# Antibody side chains against a bacterial helix-turn-helix protein

The target is a bacterial helix-turn-helix domain-containing protein: MTERKIALSIEEAADYTGIGRNTLRKLVEWRKLPVLKVGRKVLIKTDILEKFMEANEGRDLRDKGNVKAVTRNVAT

The starting antibody Fv, with each chain numbered sequentially: VH: QVQLVQSGAEVKKPGASVKVSCKASGYTFTSYSMHWVRQAPGQGLEWMGRIIPDDGDTKYAPRLQDRVTMTRDTSTSTVYMELSSLRSEDTAVYYCARMAFFTLTYWGQGTTVTVSS VL: DVVMTQSPLSLPVTLGQPASISCKSSQSLSGGFSAFGLNWFQQRPGQSPRRLIYWASRRASGVPDRFSGSGSGTDFTLKISRVEAEDVGVYYCMQSLKGLVTFGQGTRLEIK

The two are predicted to dock like this:
């Protein structure tokens, strides 16, 4: 069984989704895409990324006002 | 309206190189990766690799990584795929396709490359 | 290194009858990103592939509702509830796990 990652770096998320790294960084900066900070690392939980993609399918991710933010659910 | 328009058909001899272009319009070029997929006559689809136009980062299929180079020009919203040391087995239709959200939503019209002596 | 295996590779169908195409992955695509990475494409001769299903079960825009996708883990299915003449072509499943993309071998659908 292939190891499954729970959280992705910005580079890993870009590779998986096809969304450019700078676009992902802007989404984080705009607080549209919640992240985990582990030391110096910024990580995106896979469930959060899934929710973001469902909420924003077809939207222009460079249009800050059009992008739906995903709220973090820390208690599961 | 998203469009991916590829350069025209090419005829090459074994040992030569080919460079195929794919011009994108209708979306923010740097936001999404561009993939190249080829299809030999009568065969299935073969992924060649992808480039992220934002910073030019590339990842290639292991079978092709010694011969394939992908580049982009953000000023013209164009990606390029160059395949060197051509063989007859490289005869195929070459497609660019844009990935977003784990799926290849838009495809170019294809570029036929024929390698013959 | 994920291998996608389709069956059958040739699928003759009577007009108006259902059709079903199986796609098996060599590694589980269950949950999380795995389900989002499973796609189905249709290709007619001389044409570019056309997206039918993404995220395992979501129908692409403009695709008739007689097409549906299902499955999880290693087993995925494309169904056509009533085959029409325009459905002739080759169908590919695809996965995009870890940014590498692999396609199934293709299933040729033809009217008998």
């Amino acid at each position: 069984m292939t190891e499954r990652k729970i959280a992705l770096s910005i580079e890993e998320a870009a590779d998986y989704t096809g969304i450019g790294r700078n676009t992902l960084r802007k989404l984080v900066e705009w607080r549209k895409l919640p992240v985990l900070k582990v030391g110096r690392k910024v990580l995106i939980k896979t469930d959060i990324l899934e929710k973001f993609m469902e909420a924003n399918e077809g939207r222009d991710l460079r249009d800050k006002g059009n992008v739906k933010a995903v709220t973090r659910n820390v208690a599961t | 309206q998203v469009q991916l328009v590829q350069s025209g058909a090419e005829v090459k001899k074994p040992g030569a190189s080919v460079k195929v272009s794919c011009k994108a319009s209708g979306y923010t070029f740097t936001s999404y990766s561009m993939h190249w997929v080829r299809q030999a006559p009568g065969q299935g689809l073969e992924w060649m690799g992808r480039i992220i136009p934002d910073d030019g980062d590339t990842k290639y299929a292991p079978r092709l990584q010694d011969r394939v180079t992908m580049t982009r020009d953000t000023s013209t919203s164009t990606v390029y795929m160059e395949l060197s040391s051509l063989r007859s087995e490289d005869t195929a239709v070459y497609y660019c396709a844009r990935m977003a959200f784990f799926t290849l939503t838009y495809w170019g019209q294809g570029t036929t490359v024929t390698v013959s002596s | 290194d994920v291998v996608m295996t389709q069956s059958p590779l040739s699928l003759p169908v009577t007009l108006g009858q259902p059709a079903s195409i199986s796609c098996k992955s060599s590694q589980s695509l269950s949950g999380g990103f795995s389900a989002f990475g499973l796609n189905w494409f249709q290709q007619r001769p001389g044409q570019s592939p056309r997206r039918l299903i993404y995220w395992a079960s979501r129908r692409a825009s403009g695709v008739p509702d007689r097409f549906s996708g299902s499955g999880s883990g290693t087993d995925f299915t494309l169904k056509i509830s009533r085959v029409e003449a325009e459905d002739v072509g080759v169908y590919y499943c695809m996965q995009s796990l870890k940014g590498l993309v692999t396609f199934g071998q293709g299933t040729r659908l033809e009217i008998k």

All structures and binding effects described here are inferred by computation, and none has been measured.

## Charged and aromatic side chains on both chains

What happens when heavy aspartate 55 changes to tyrosine and light tyrosine 54 to arginine? Predicted affinity stays about level, and the parent sequence is kept. In CDR-H2, heavy Asp55 forms a salt bridge with target Arg21, whereas tyrosine packs against Arg21 and Asn22 and hydrogen bonds to Asn22. The light framework edit makes the opposite trade, replacing a hydrogen bond to target Glu57 with a salt bridge. The effects may cancel, or both may be small.

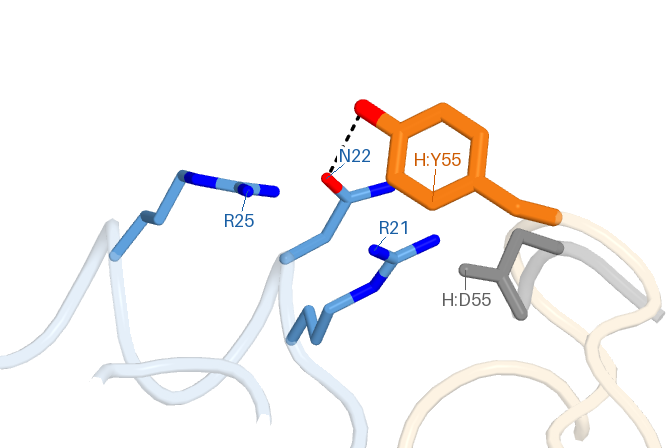
Heavy aspartate 55 to tyrosine, with the old side chain in gray, the new one in orange, and target Arg21, Asn22 and Arg25 in blue. Each close-up shows one of several predicted models, with close polar atoms joined by dashes; the text follows the consensus of the predictions, so the two can differ.

How does heavy phenylalanine 101 to serine fare in CDR-H3? This mutant is a poorer predicted binder and is set aside. Heavy Phe101 rests against target Met53 and Glu57 while its backbone hydrogen bonds to that of target Thr17. The serine version cannot be placed reliably, but such a small, polar side chain probably leaves much of that surface uncovered.

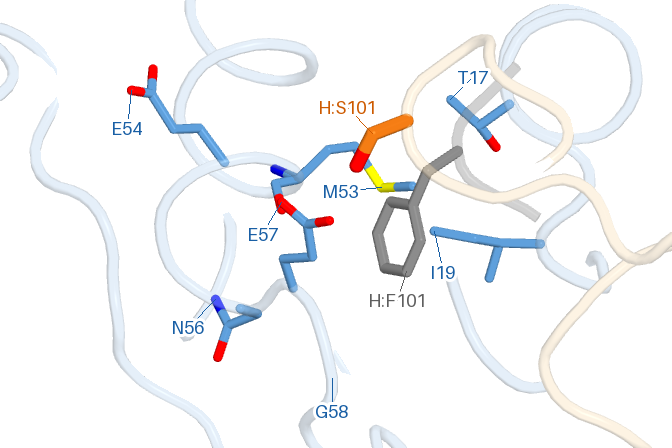
Heavy phenylalanine 101 to serine, with target Thr17, Met53 and Glu57.

What about light glycine 99 to lysine, in CDR-L3? Predicted affinity hardly moves, so glycine stays. It only grazes target Asp15 and Tyr16. A lysine could in principle pair with the aspartate, but the mutant's geometry is too uncertain to show such a contact.

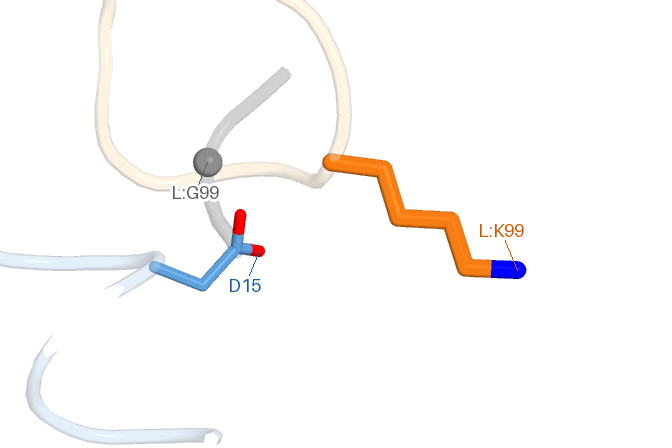
Light glycine 99 to lysine, with target Asp15.

What comes of pairing light phenylalanine 33 to isoleucine with light lysine 98 to arginine? The modelled interface is about as good as before, and neither edit is kept. In CDR-L1, isoleucine preserves a backbone hydrogen bond to target Glu50 but loses the ring's packing against target Leu8, Tyr16, Thr46, Leu49 and Glu50. In CDR-L3, arginine lies against target Tyr16 as lysine does, while approaching the like charge of target Lys5. The contacts do not explain why this costs so little.

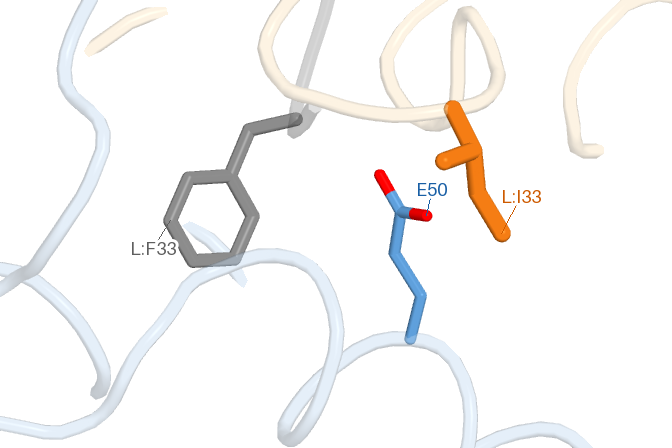
Light phenylalanine 33 to isoleucine near target Glu50, with the old binder laid onto the new pose.

And heavy lysine 59 to tyrosine with heavy phenylalanine 101 to threonine? Predicted affinity falls, and the parent sequence stands. The pair removes a CDR-H2 salt bridge to target Asp15 along with the ring that covers target Met53 and Glu57. Neither replacement has a dependable modelled position. The earlier serine mutant makes the missing ring a plausible cause, though the lost charge may contribute.

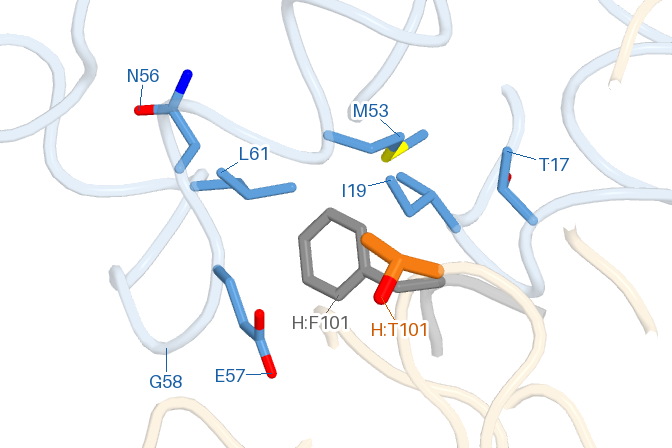
Heavy phenylalanine 101 to threonine, with target Thr17, Met53 and Glu57.

## The loops facing target Asp15 to Gly20

What does heavy serine 33 to leucine do in CDR-H1? Predicted affinity rises sharply, and this mutant becomes the parent sequence. Both residues sit against target Gly18 and share a backbone hydrogen bond with it. Because glycine has no side chain, a neighbour can approach closely, and the larger, nonpolar leucine may fill that space better. Heavy Ile52 also gains packing against target Arg21, suggesting a closer fit nearby.

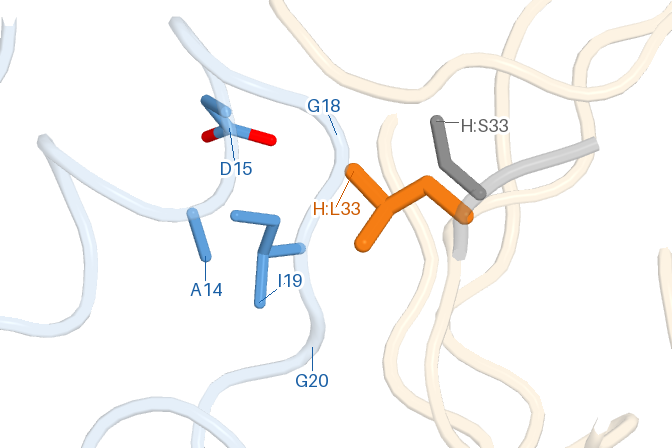
Heavy serine 33 to leucine, with target Ala14, Asp15 and Gly18.

How does the design respond to heavy arginine 50 to leucine, in CDR-H2? The modelled interface deteriorates badly, so arginine stays. Heavy Arg50 forms a salt bridge with Asp15 on a target helix, which the shorter, uncharged leucine cannot do. No trustworthy arrangement emerges for the mutant, but depriving that carboxylate of a partner is a likely cost.

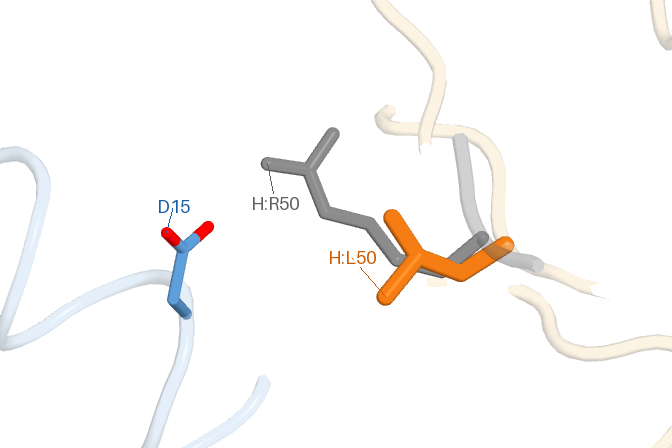
Heavy arginine 50 to leucine, with target Asp15.

What follows from light serine 96 to asparagine, in CDR-L3? The mutant is a better predicted binder, and the edit joins the parent sequence. Serine scarcely reaches target Tyr16, whereas asparagine hydrogen bonds to its backbone. The longer amide side chain appears to supply the reach needed for a useful polar contact.

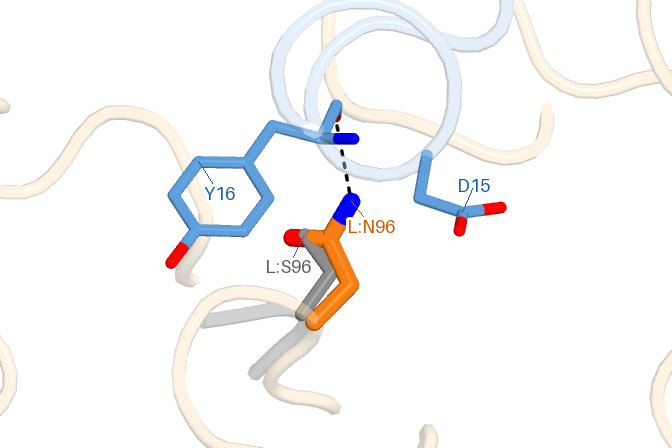
Light serine 96 to asparagine, with target Asp15 and Tyr16.

What is the effect of heavy tyrosine 32 to asparagine, in CDR-H1? Predicted affinity is essentially unchanged, and tyrosine is retained. Its ring lies against target Ile19 and Leu61. Asparagine instead meets target Gly18 and hydrogen bonds to its backbone, while contacts shift elsewhere in CDR-H3 and CDR-L1. The new bond may offset the lost hydrophobic packing.

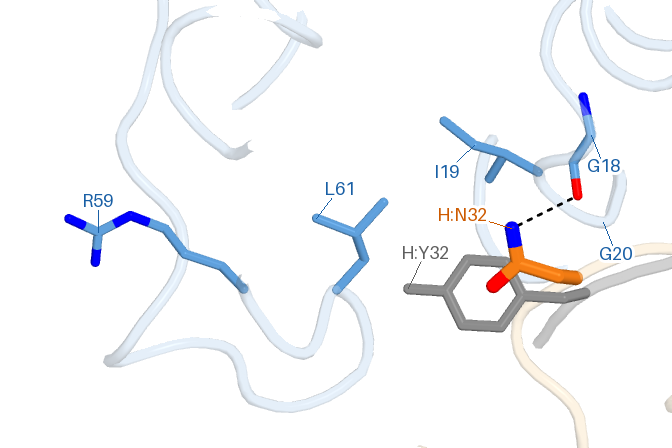
Heavy tyrosine 32 to asparagine, with target Gly18, Ile19 and Leu61.

## CDR-H3 and the helix around target Met53

How does heavy phenylalanine 102 to leucine compare? Predicted affinity falls, and the edit is dropped. Leucine keeps the backbone hydrogen bond with target Thr17 and still touches target Tyr16 and Met53. However, it no longer packs against Thr17, and neither does heavy Met99, while light Gly32 loses a backbone hydrogen bond to target Thr46. Hydrophobic character alone seems insufficient here, with the broad, flat ring probably fitting better than a branched chain.

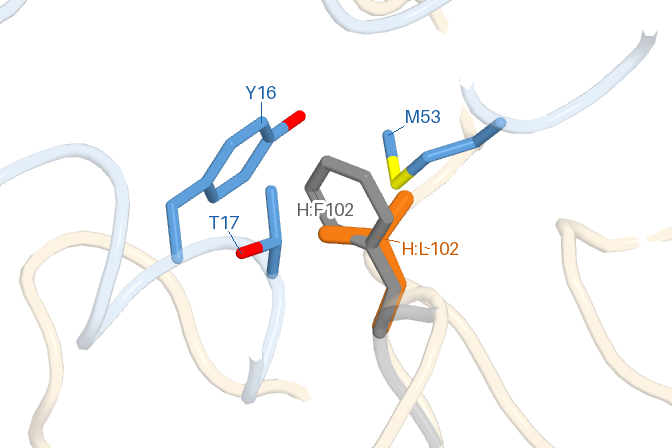
Heavy phenylalanine 102 to leucine, with target Tyr16, Thr17 and Met53.

Next door, what does heavy phenylalanine 101 to arginine bring? The modelled interface deteriorates, leaving the parent sequence in place. Arginine gains a salt bridge to target Glu57 but gives up packing against target Met53 and Asn56. The binder shifts, heavy residues 101 and 102 both lose their backbone bonds to target Thr17, and heavy Asp57 ends up near the like charge of target Glu11. The new charge pair apparently cannot repay that disruption.

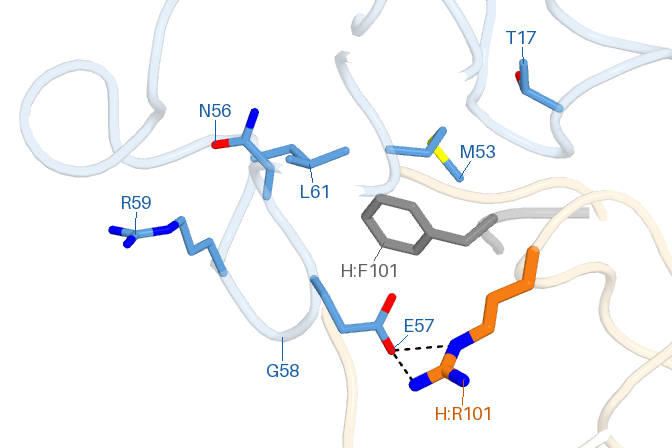
Heavy phenylalanine 101 to arginine, with target Thr17, Met53, Asn56 and Glu57.

What if heavy phenylalanine 101 to serine is combined with light arginine 58 to tyrosine? The result is a much poorer predicted binder, and neither edit carries forward. Serine holds the backbone bond to target Thr17 but loses the ring's contacts with target Met53, Asn56 and Glu57. In CDR-L2, tyrosine only brushes target Glu54, where arginine forms a salt bridge. Light Tyr54 also loses its hydrogen bond to Glu57. These losses cluster on the same stretch of target and may add up, though the light edit is not tested alone.

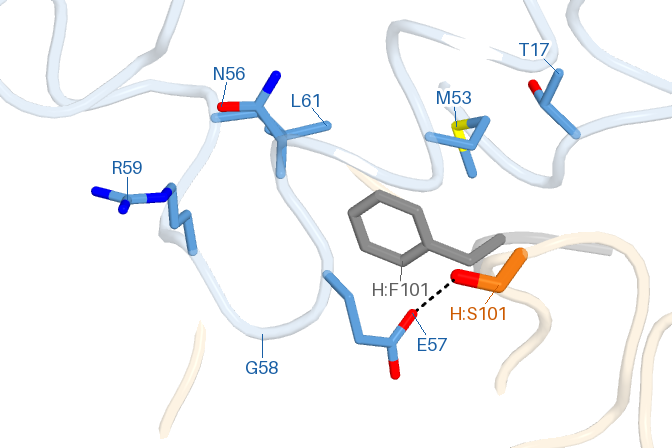
Heavy phenylalanine 101 to serine, with target Thr17, Met53, Asn56 and Glu57.

## CDR-H1 and the other binding loops

What happens with heavy serine 31 to threonine plus light glycine 31 to glutamate? The modelled interface improves, and both edits enter the parent sequence. Threonine keeps the backbone hydrogen bond between CDR-H1 and target Gly20 and, with its extra methyl group, is large enough to add packing against target Arg62. In CDR-L1, glutamate merely skims the target's N-terminal region near Arg4, much as glycine does. Heavy Phe102 also gains contact with target Leu49. The added packing could explain the gain, but neither edit can be credited separately.

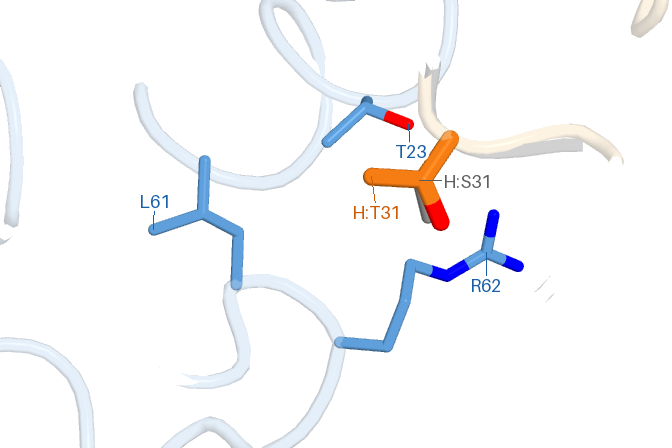
Heavy serine 31 to threonine, with target Thr23, Leu61 and Arg62.

How does heavy tyrosine 32 to leucine turn out? Predicted affinity falls steeply, so tyrosine stays. Leucine touches target Ile19 but not Leu61. Packing is also lost between heavy Asp54 and target Asn22, heavy Phe101 and target Leu61, and heavy Phe102 and target Leu49. Since asparagine is tolerated here in an earlier parent sequence, a ring is not always required. Leucine may suffer because it offers neither tyrosine's reach nor asparagine's hydrogen bond.

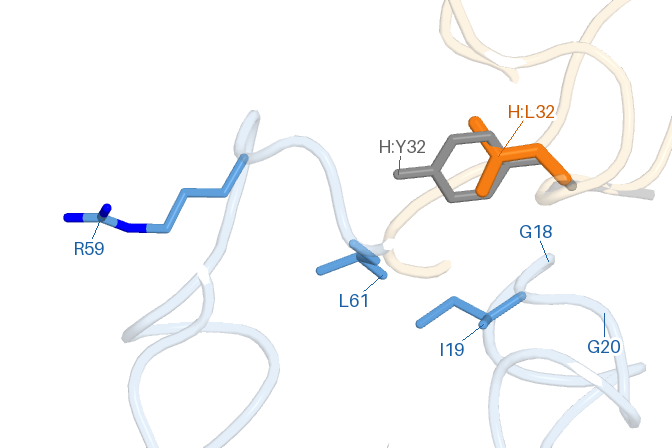
Heavy tyrosine 32 to leucine, with target Gly18, Ile19 and Leu61.

What about heavy phenylalanine 101 to methionine together with heavy phenylalanine 102 to glutamate? This mutant is a far poorer predicted binder and is not kept. Of the first ring's contacts, methionine retains only target Met53. Glutamate loses the second ring's packing against target Tyr16, Thr17, Leu49 and Met53, and puts a negative charge near target Glu57. Both positions lose their backbone bonds to Thr17. Lost packing and charge repulsion probably combine, although each edit's share is unknown.

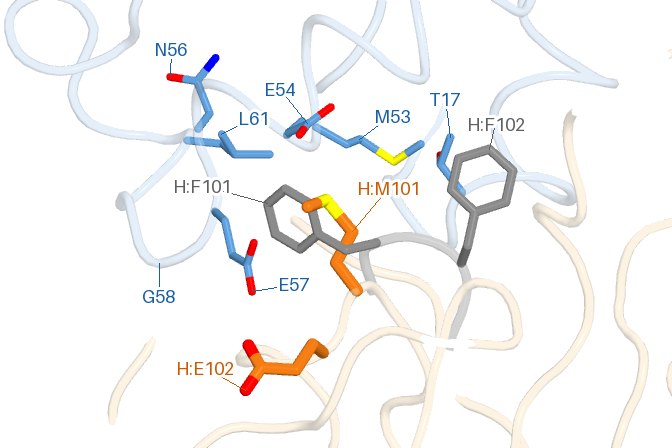
Heavy phenylalanine 101 to methionine and heavy phenylalanine 102 to glutamate, with target Thr17, Met53 and Glu57.

## The interface as a whole

The best design in the series carries heavy serine 31 to threonine, heavy serine 33 to leucine, light glycine 31 to glutamate and light serine 96 to asparagine. It is a far better predicted binder than the start, and its interface is modelled with confidence.

Its sequence is: VH: QVQLVQSGAEVKKPGASVKVSCKASGYTFTTYLMHWVRQAPGQGLEWMGRIIPDDGDTKYAPRLQDRVTMTRDTSTSTVYMELSSLRSEDTAVYYCARMAFFTLTYWGQGTTVTVSS VL: DVVMTQSPLSLPVTLGQPASISCKSSQSLSEGFSAFGLNWFQQRPGQSPRRLIYWASRRASGVPDRFSGSGSGTDFTLKISRVEAEDVGVYYCMQNLKGLVTFGQGTRLEIK

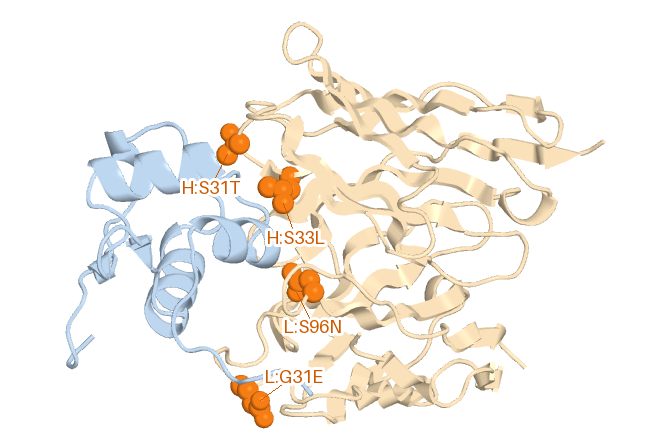
The whole final complex, with the target in pale blue, the binder in pale orange and the side chains that differ from the start as orange spheres.

The predictions favor phenylalanines at heavy 101 and 102, covering the surface around target Met53 while their backbones bond to target Thr17. Along the target loop from Gly18 to Gly20, they favor leucine over serine at heavy 33, and tyrosine at heavy 32, where a hydrogen-bonding asparagine is also tolerated. Threonine at heavy 31 and glutamate at light 31 are supported only as a pair.

Among the polar contacts, the models prefer a positive arginine at heavy 50 opposite target Asp15, and an asparagine at light 96 that reaches the backbone of target Tyr16. The salt bridges from heavy Lys59 and light Arg58 look worth preserving, though the evidence comes from combined edits.

The changes to avoid, by these predictions, are small polar or charged replacements for the CDR-H3 rings, and leucine at heavy 32, 50 or 102. A new salt bridge is not expected to help if it costs the packing and backbone bonds around target Thr17.